Client: The target is aspartate/glutamate leucyltransferase from Helicobacter hepaticus: MRLVEFYSEKKVCSYIDSKQSIFRYFHIQNVTPSFYYGLLERGWRRFGNYFFTPMCEGCTDCISIRTLIDDFTFSRNHKRLLKKAQNIDIYIQKPTITQAHIELYNRYHRVMRDKKGWEYTPTTPESYMDMFVEGHQDFGYEILYFIDSQLVGVGLVDALFDSITAVYFYYDHTFAHHSLGTLNILKQIQIGKENGLKYFYPGYWIKDHYCMGYKQRFTPFEVLKNIPDVFEAPIWEMYNG

The starting minibinder is: MEIVRVPAEKDENGKYYVEYEQEIGDKDYIVRVYFNKDGSIQRIERYALDGDEPLYSFQFNFQ

A model of the two together, with the target as the first chain:
Amino acid sequence: MRLVEFYSEKKVCSYIDSKQSIFRYFHIQNVTPSFYYGLLERGWRRFGNYFFTPMCEGCTDCISIRTLIDDFTFSRNHKRLLKKAQNIDIYIQKPTITQAHIELYNRYHRVMRDKKGWEYTPTTPESYMDMFVEGHQDFGYEILYFIDSQLVGVGLVDALFDSITAVYFYYDHTFAHHSLGTLNILKQIQIGKENGLKYFYPGYWIKDHYCMGYKQRFTPFEVLKNIPDVFEAPIWEMYNG
Amino acid sequence: MEIVRVPAEKDENGKYYVEYEQEIGDKDYIVRVYFNKDGSIQRIERYALDGDEPLYSFQFNFQ
């Protein structure tokens, strides 16, 4: 197994103006599920064959969390969302590629360019296949969301031993009244519960942050203590407020 | 297990990137990675070893 290690440019944090942000990356071709699971427990996340973790200097606000699936409780808001979503057809399968995937992916990113100033480069079938489909068969799945036979959302997830983790989600913004982002999280927790999984990893969390704080609404959850070194056992603690 | 550490570079416009060799099938390529302000990968470009035009690219943002 060959690891290519590199770092993002050190910059002012996009979430906390007074802080510096830098990410550590591994490019890992043909990662084993066991190695990936060890990274996940230590606060790493996956995008294609890239694995990354924050290494912010003097900043501990970007926190890895994991939801305790066995103890998860649906809030009143979650229940309302699920009732409203009764007309959404949901399928779970190994990652695939269709013209609808590419069109939705590109449409999502154009909207996010307009809303959040994201850079935009159209994705081709070859690049989508390379990043989301090829080489992920041991752990990768996609959740497809359809309304009236139209693909309106794709949730990319990994299942690893006792855990399920969010990888990426893209959706049709004209259906924003369904709160598809929250629905996708709830579905991943439900899938985990139906399959006897212990942990759901939604990603990094910044307490009470306007865009990175929403993950705190899926309780109970644990927080990763500090940023463990590769040889360090991870320590997870219950979050009590 | 082999760990290869690669240094950062600046392109012709002064933009930060990293670059490494990757074998895909039986061919070797140069992969170049650019970053967004938040440290997520902005795009990935793949080049033939002797080429100066990208063969493909992809984008991603943190969620």

Consultant: Every structure and binding outcome here is predicted, not measured.

Client: What do the binder changes Y20F and F58H do?

Consultant: They are expected to help slightly, and this design becomes the incumbent, the base for further changes. Binder Phe20 gives up a hydrogen bond to target Tyr50 but adds contact with Phe6. Binder His58 trades broad, largely aromatic packing for a hydrogen bond to target Ser127. Neither change can be credited alone.

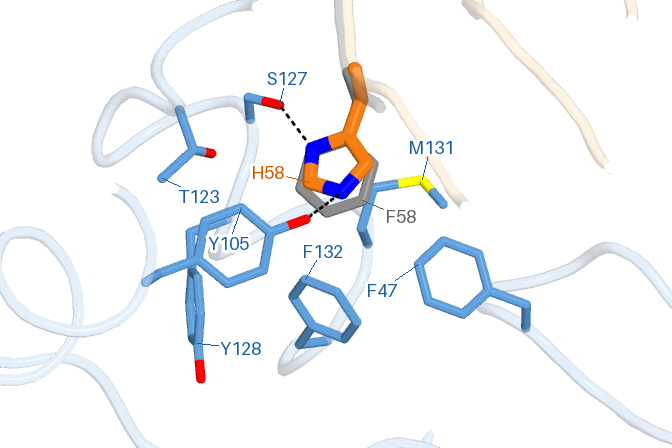
F58H near target Tyr105, Ser127 and Met131, with the old side chain gray, the new one orange and target residues blue. Dashes in these pictures mark polar contacts in a single prediction; the description keeps to bonds found in a majority of the models.

Client: What about Q42S, H58F and F60V?

Consultant: They are predicted to be neutral, so the incumbent stays. Binder Phe58 regains target Phe47, Tyr105 and Phe132, while the smaller Val60 loses target Phe52 and Ser42 hardly reaches target Glu119. Gains and losses may cancel.

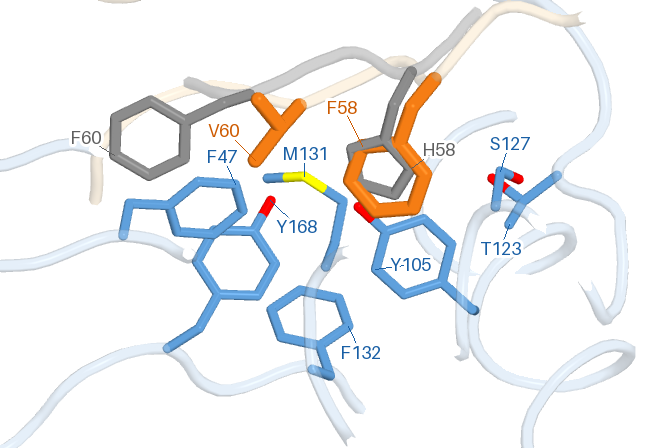
H58F and F60V with target Phe47, Tyr105, Phe132 and Tyr168.

Client: And Q42S, H58K and F62L?

Consultant: This set is predicted to impair binding and is dropped. Binder Lys58 hydrogen-bonds to target Tyr105 and Thr123, but placing a charge beside target Met131 and Phe132 may be costly. Binder Leu62 keeps its predecessor's partners, while Ser42 again withdraws from target Glu119.

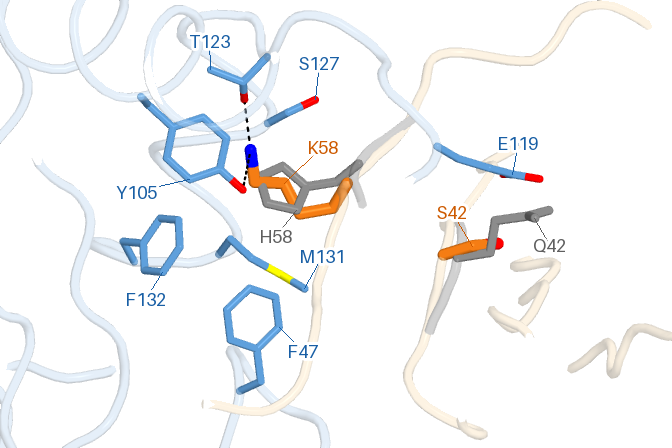
H58K and Q42S with target Tyr105, Glu119 and Thr123.

Client: How do the loop changes V6P and S40T fare?

Consultant: They are predicted to be slightly beneficial and are kept. Binder Thr40 settles against target Phe23. Binder Pro6, lacking an amide hydrogen, loses the backbone bond to target Glu5, along with packing against Phe6. New backbone bonds elsewhere, to target Arg2 and Ser21, may compensate.

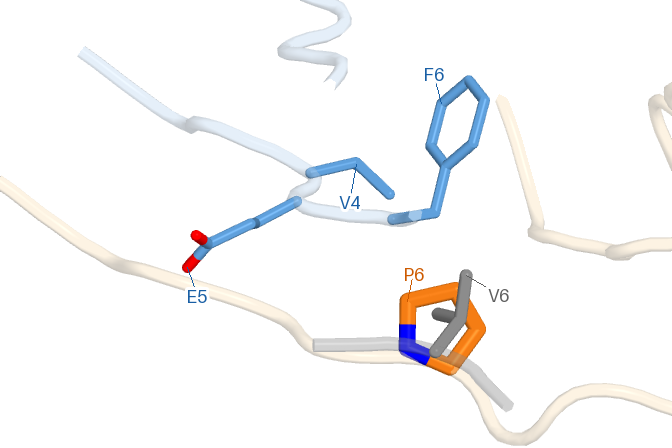
V6P beside target Val4, Glu5 and Phe6.

Client: What of I3V with Y16R?

Consultant: The pair is expected to hurt, so the incumbent stands. Binder Tyr16, on a strand, lies against target Ser8 and Glu9 and hydrogen-bonds to the Tyr7 backbone; arginine only grazes Glu9. That loss may outweigh binder Val3's closer contact with target Leu3.

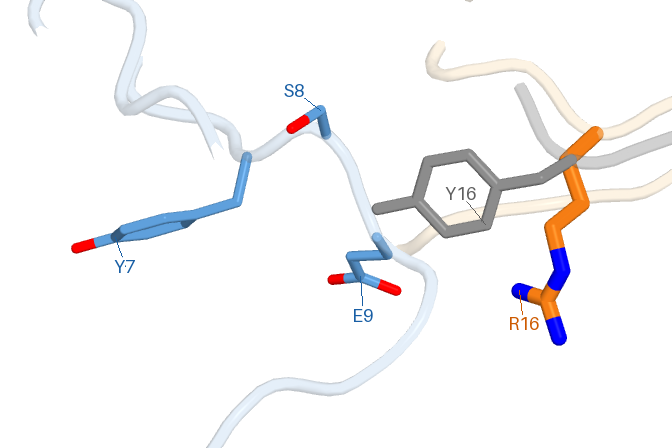
Y16R beside target Tyr7, Ser8 and Glu9.

Client: And Y16R with L55I?

Consultant: This round is predicted to be harmless, though it is not adopted. Here binder Arg16 keeps the bond to target Tyr7 and forms a salt bridge with Glu9, perhaps making up for the lost ring. Binder Ile55 merely brushes target Glu126.

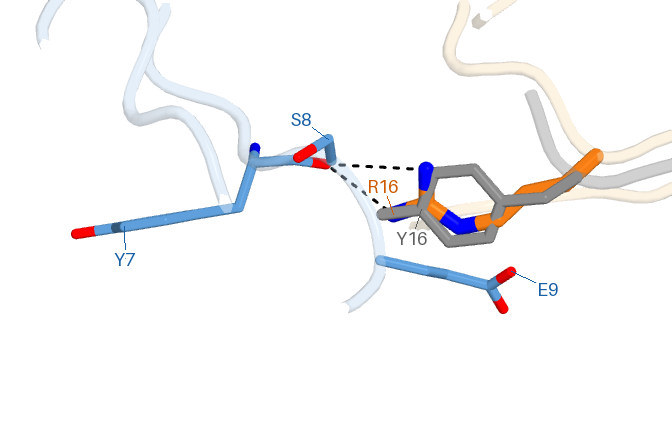
Y16R with target Tyr7, Ser8 and Glu9.

Client: What happens with Y56H and F62W?

Consultant: They are predicted to be neutral and are left behind. Binder Trp62 spans target Phe47 as well as Phe52, but His56 gives up the tyrosine's packing and its hydrogen bond to target Asp130. One may offset the other.

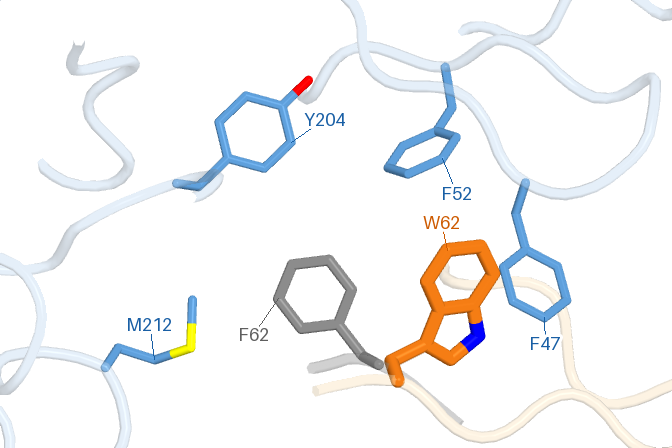
F62W with target Phe47, Phe52, Tyr204 and Met212.

Client: How about S57T and F60V?

Consultant: They are predicted to improve binding slightly, and both carry forward. Binder Thr57 stays at the fringe, while Val60 keeps target Phe47 but releases Tyr50 and Met131. Binder Val33 and Ile44 pick those up, so the smaller side chain may let its neighbors settle.

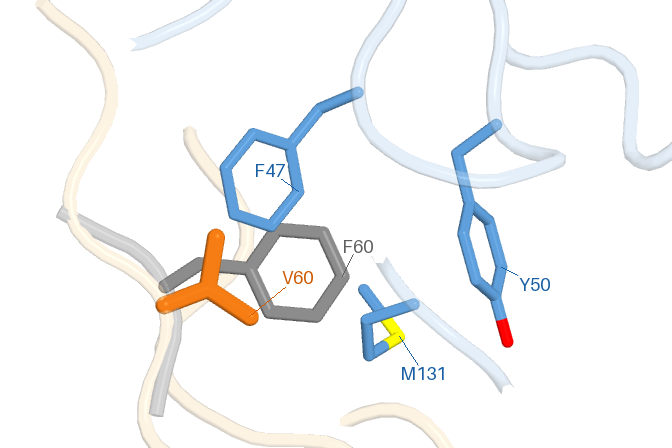
F60V with target Phe47, Tyr50 and Met131.

Client: What about Y16R and Q59P?

Consultant: They are predicted to be slightly harmful and are discarded. Binder Arg16 loses the tyrosine's contacts and sits near target Lys11, where like charges may repel. Binder Pro59 retains its packing but cannot supply glutamine's hydrogen bond to target Thr121.

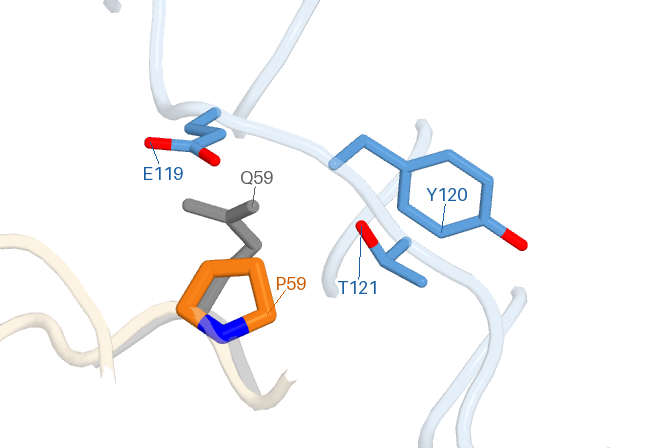
Q59P beside target Glu119, Tyr120 and Thr121.

Client: And A8V with V31I?

Consultant: These are predicted to be deleterious, so neither is kept. Binder Val8 newly reaches target Glu9, while binder Tyr16 loses its hold on target Tyr7 and Ser8, which suggests crowding. Binder Ile31, like the valine, only skims target Tyr50.

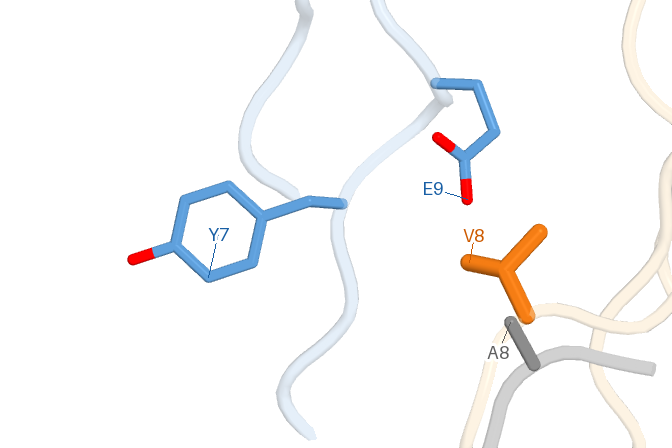
A8V near target Tyr7 and Glu9.

Client: What does Y16R do alongside F62L?

Consultant: The combination is expected to hurt, leaving the incumbent in place. Binder Arg16 makes the same contacts as in its neutral round, so suspicion falls on Leu62, which keeps target Phe47 and Phe52 but loses Tyr25. A ring may suit that aromatic patch better.

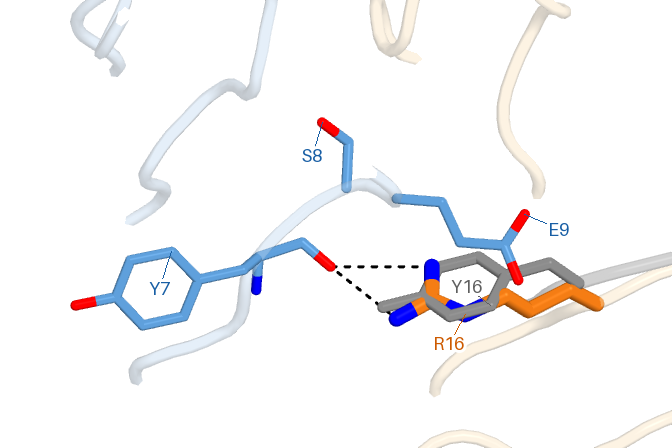
Y16R next to target Tyr7, Ser8 and Glu9.

Client: And I3V, Y16R and I41M?

Consultant: They are predicted to impair binding and are set aside. Binder Met41 reproduces isoleucine's contacts with target Tyr25 and Tyr50, and Val3 stays peripheral. Binder Arg16 loses target Ser8 without gaining a salt bridge, which may contribute.

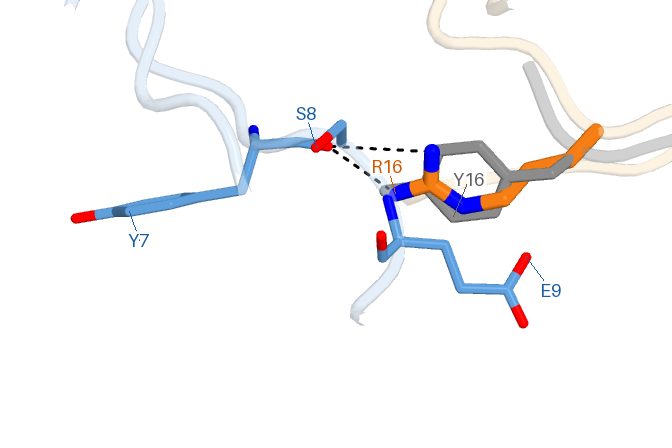
Y16R near target Tyr7, Ser8 and Glu9.

Client: How do K37Q and Q63Y fare?

Consultant: They are predicted to be harmful, and the incumbent remains. The binder's terminal residue leaves target Tyr108, Tyr168 and Phe169 for Lys116, Trp118 and Met212, so losing glutamine's hydrogen bonds is a plausible cost. Binder Gln37, like the lysine, scarcely meets target Lys11.

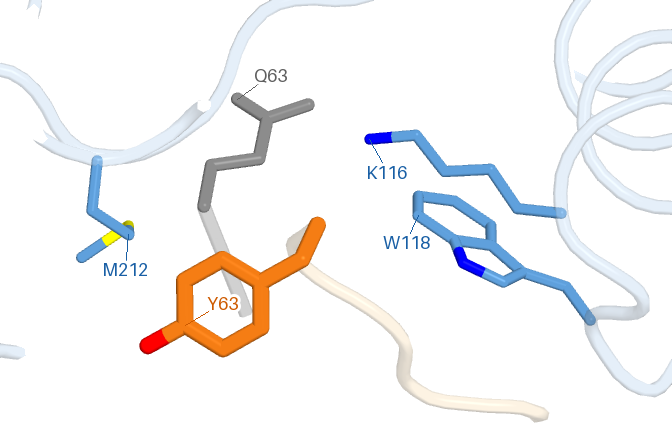
Q63Y with target Lys116, Trp118 and Met212, the old binder overlaid on the new pose.

Client: What about I30V, K37E and N61H?

Consultant: They are expected to help slightly and are adopted. Reversing the charge gives binder Glu37 a salt bridge with target Lys11, a likely contributor, though not isolated. Binder His61 rests on target Trp118 as asparagine did, and binder position 30 makes no lasting contact either way.

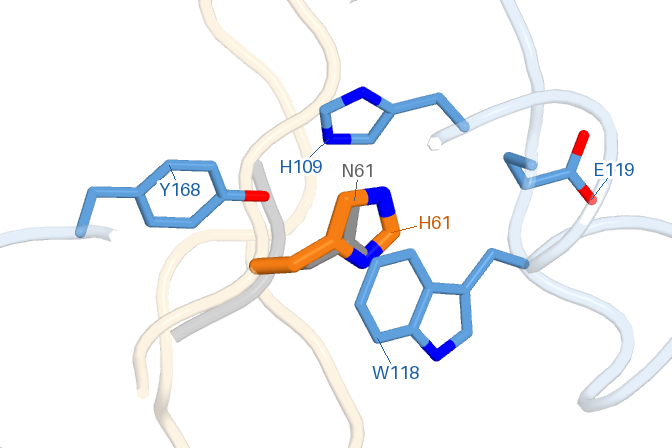
N61H with target His109, Trp118, Glu119 and Tyr168.

Client: Which design is best overall?

Consultant: The one carrying V6P, Y20F, I30V, K37E, S40T, S57T, F58H, F60V and N61H. Its small steps add up to far better predicted binding than the start: MEIVRPPAEKDENGKYYVEFEQEIGDKDYVVRVYFNEDGTIQRIERYALDGDEPLYTHQVHFQ

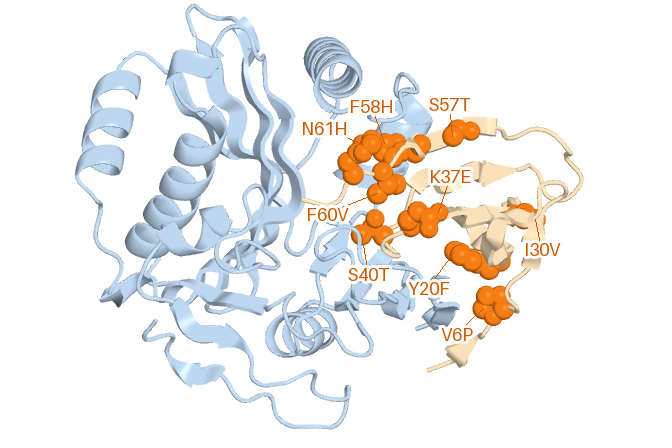
The final complex, with the target pale blue, the binder pale orange and side chains that differ from the start as orange spheres.

Client: What does this target want from a binder?

Consultant: The predictions favor a strand whose Glu2 and Val4 pair with the target's N-terminal backbone, and a hydrophobic face of binder Val18, Phe20, Val33, Phe35, Ile41 and Ile44 covering target Phe6, Tyr25 and Tyr50.

Around that face, they favor binder side chains that both pack and hydrogen-bond: Tyr16, Tyr56, His58, Gln59 and Gln63, though phenylalanine also appears tolerated at 58. An acid at binder 37 seems to suit target Lys11, valine suffices at binder 60, and an aromatic at 62 fits target Phe47 and Phe52.

They lean against arginine at binder 16, extra bulk at 8, lysine at 58, proline at 59, leucine at 62 and tyrosine at 63. Each came with other changes, so these preferences remain inferences.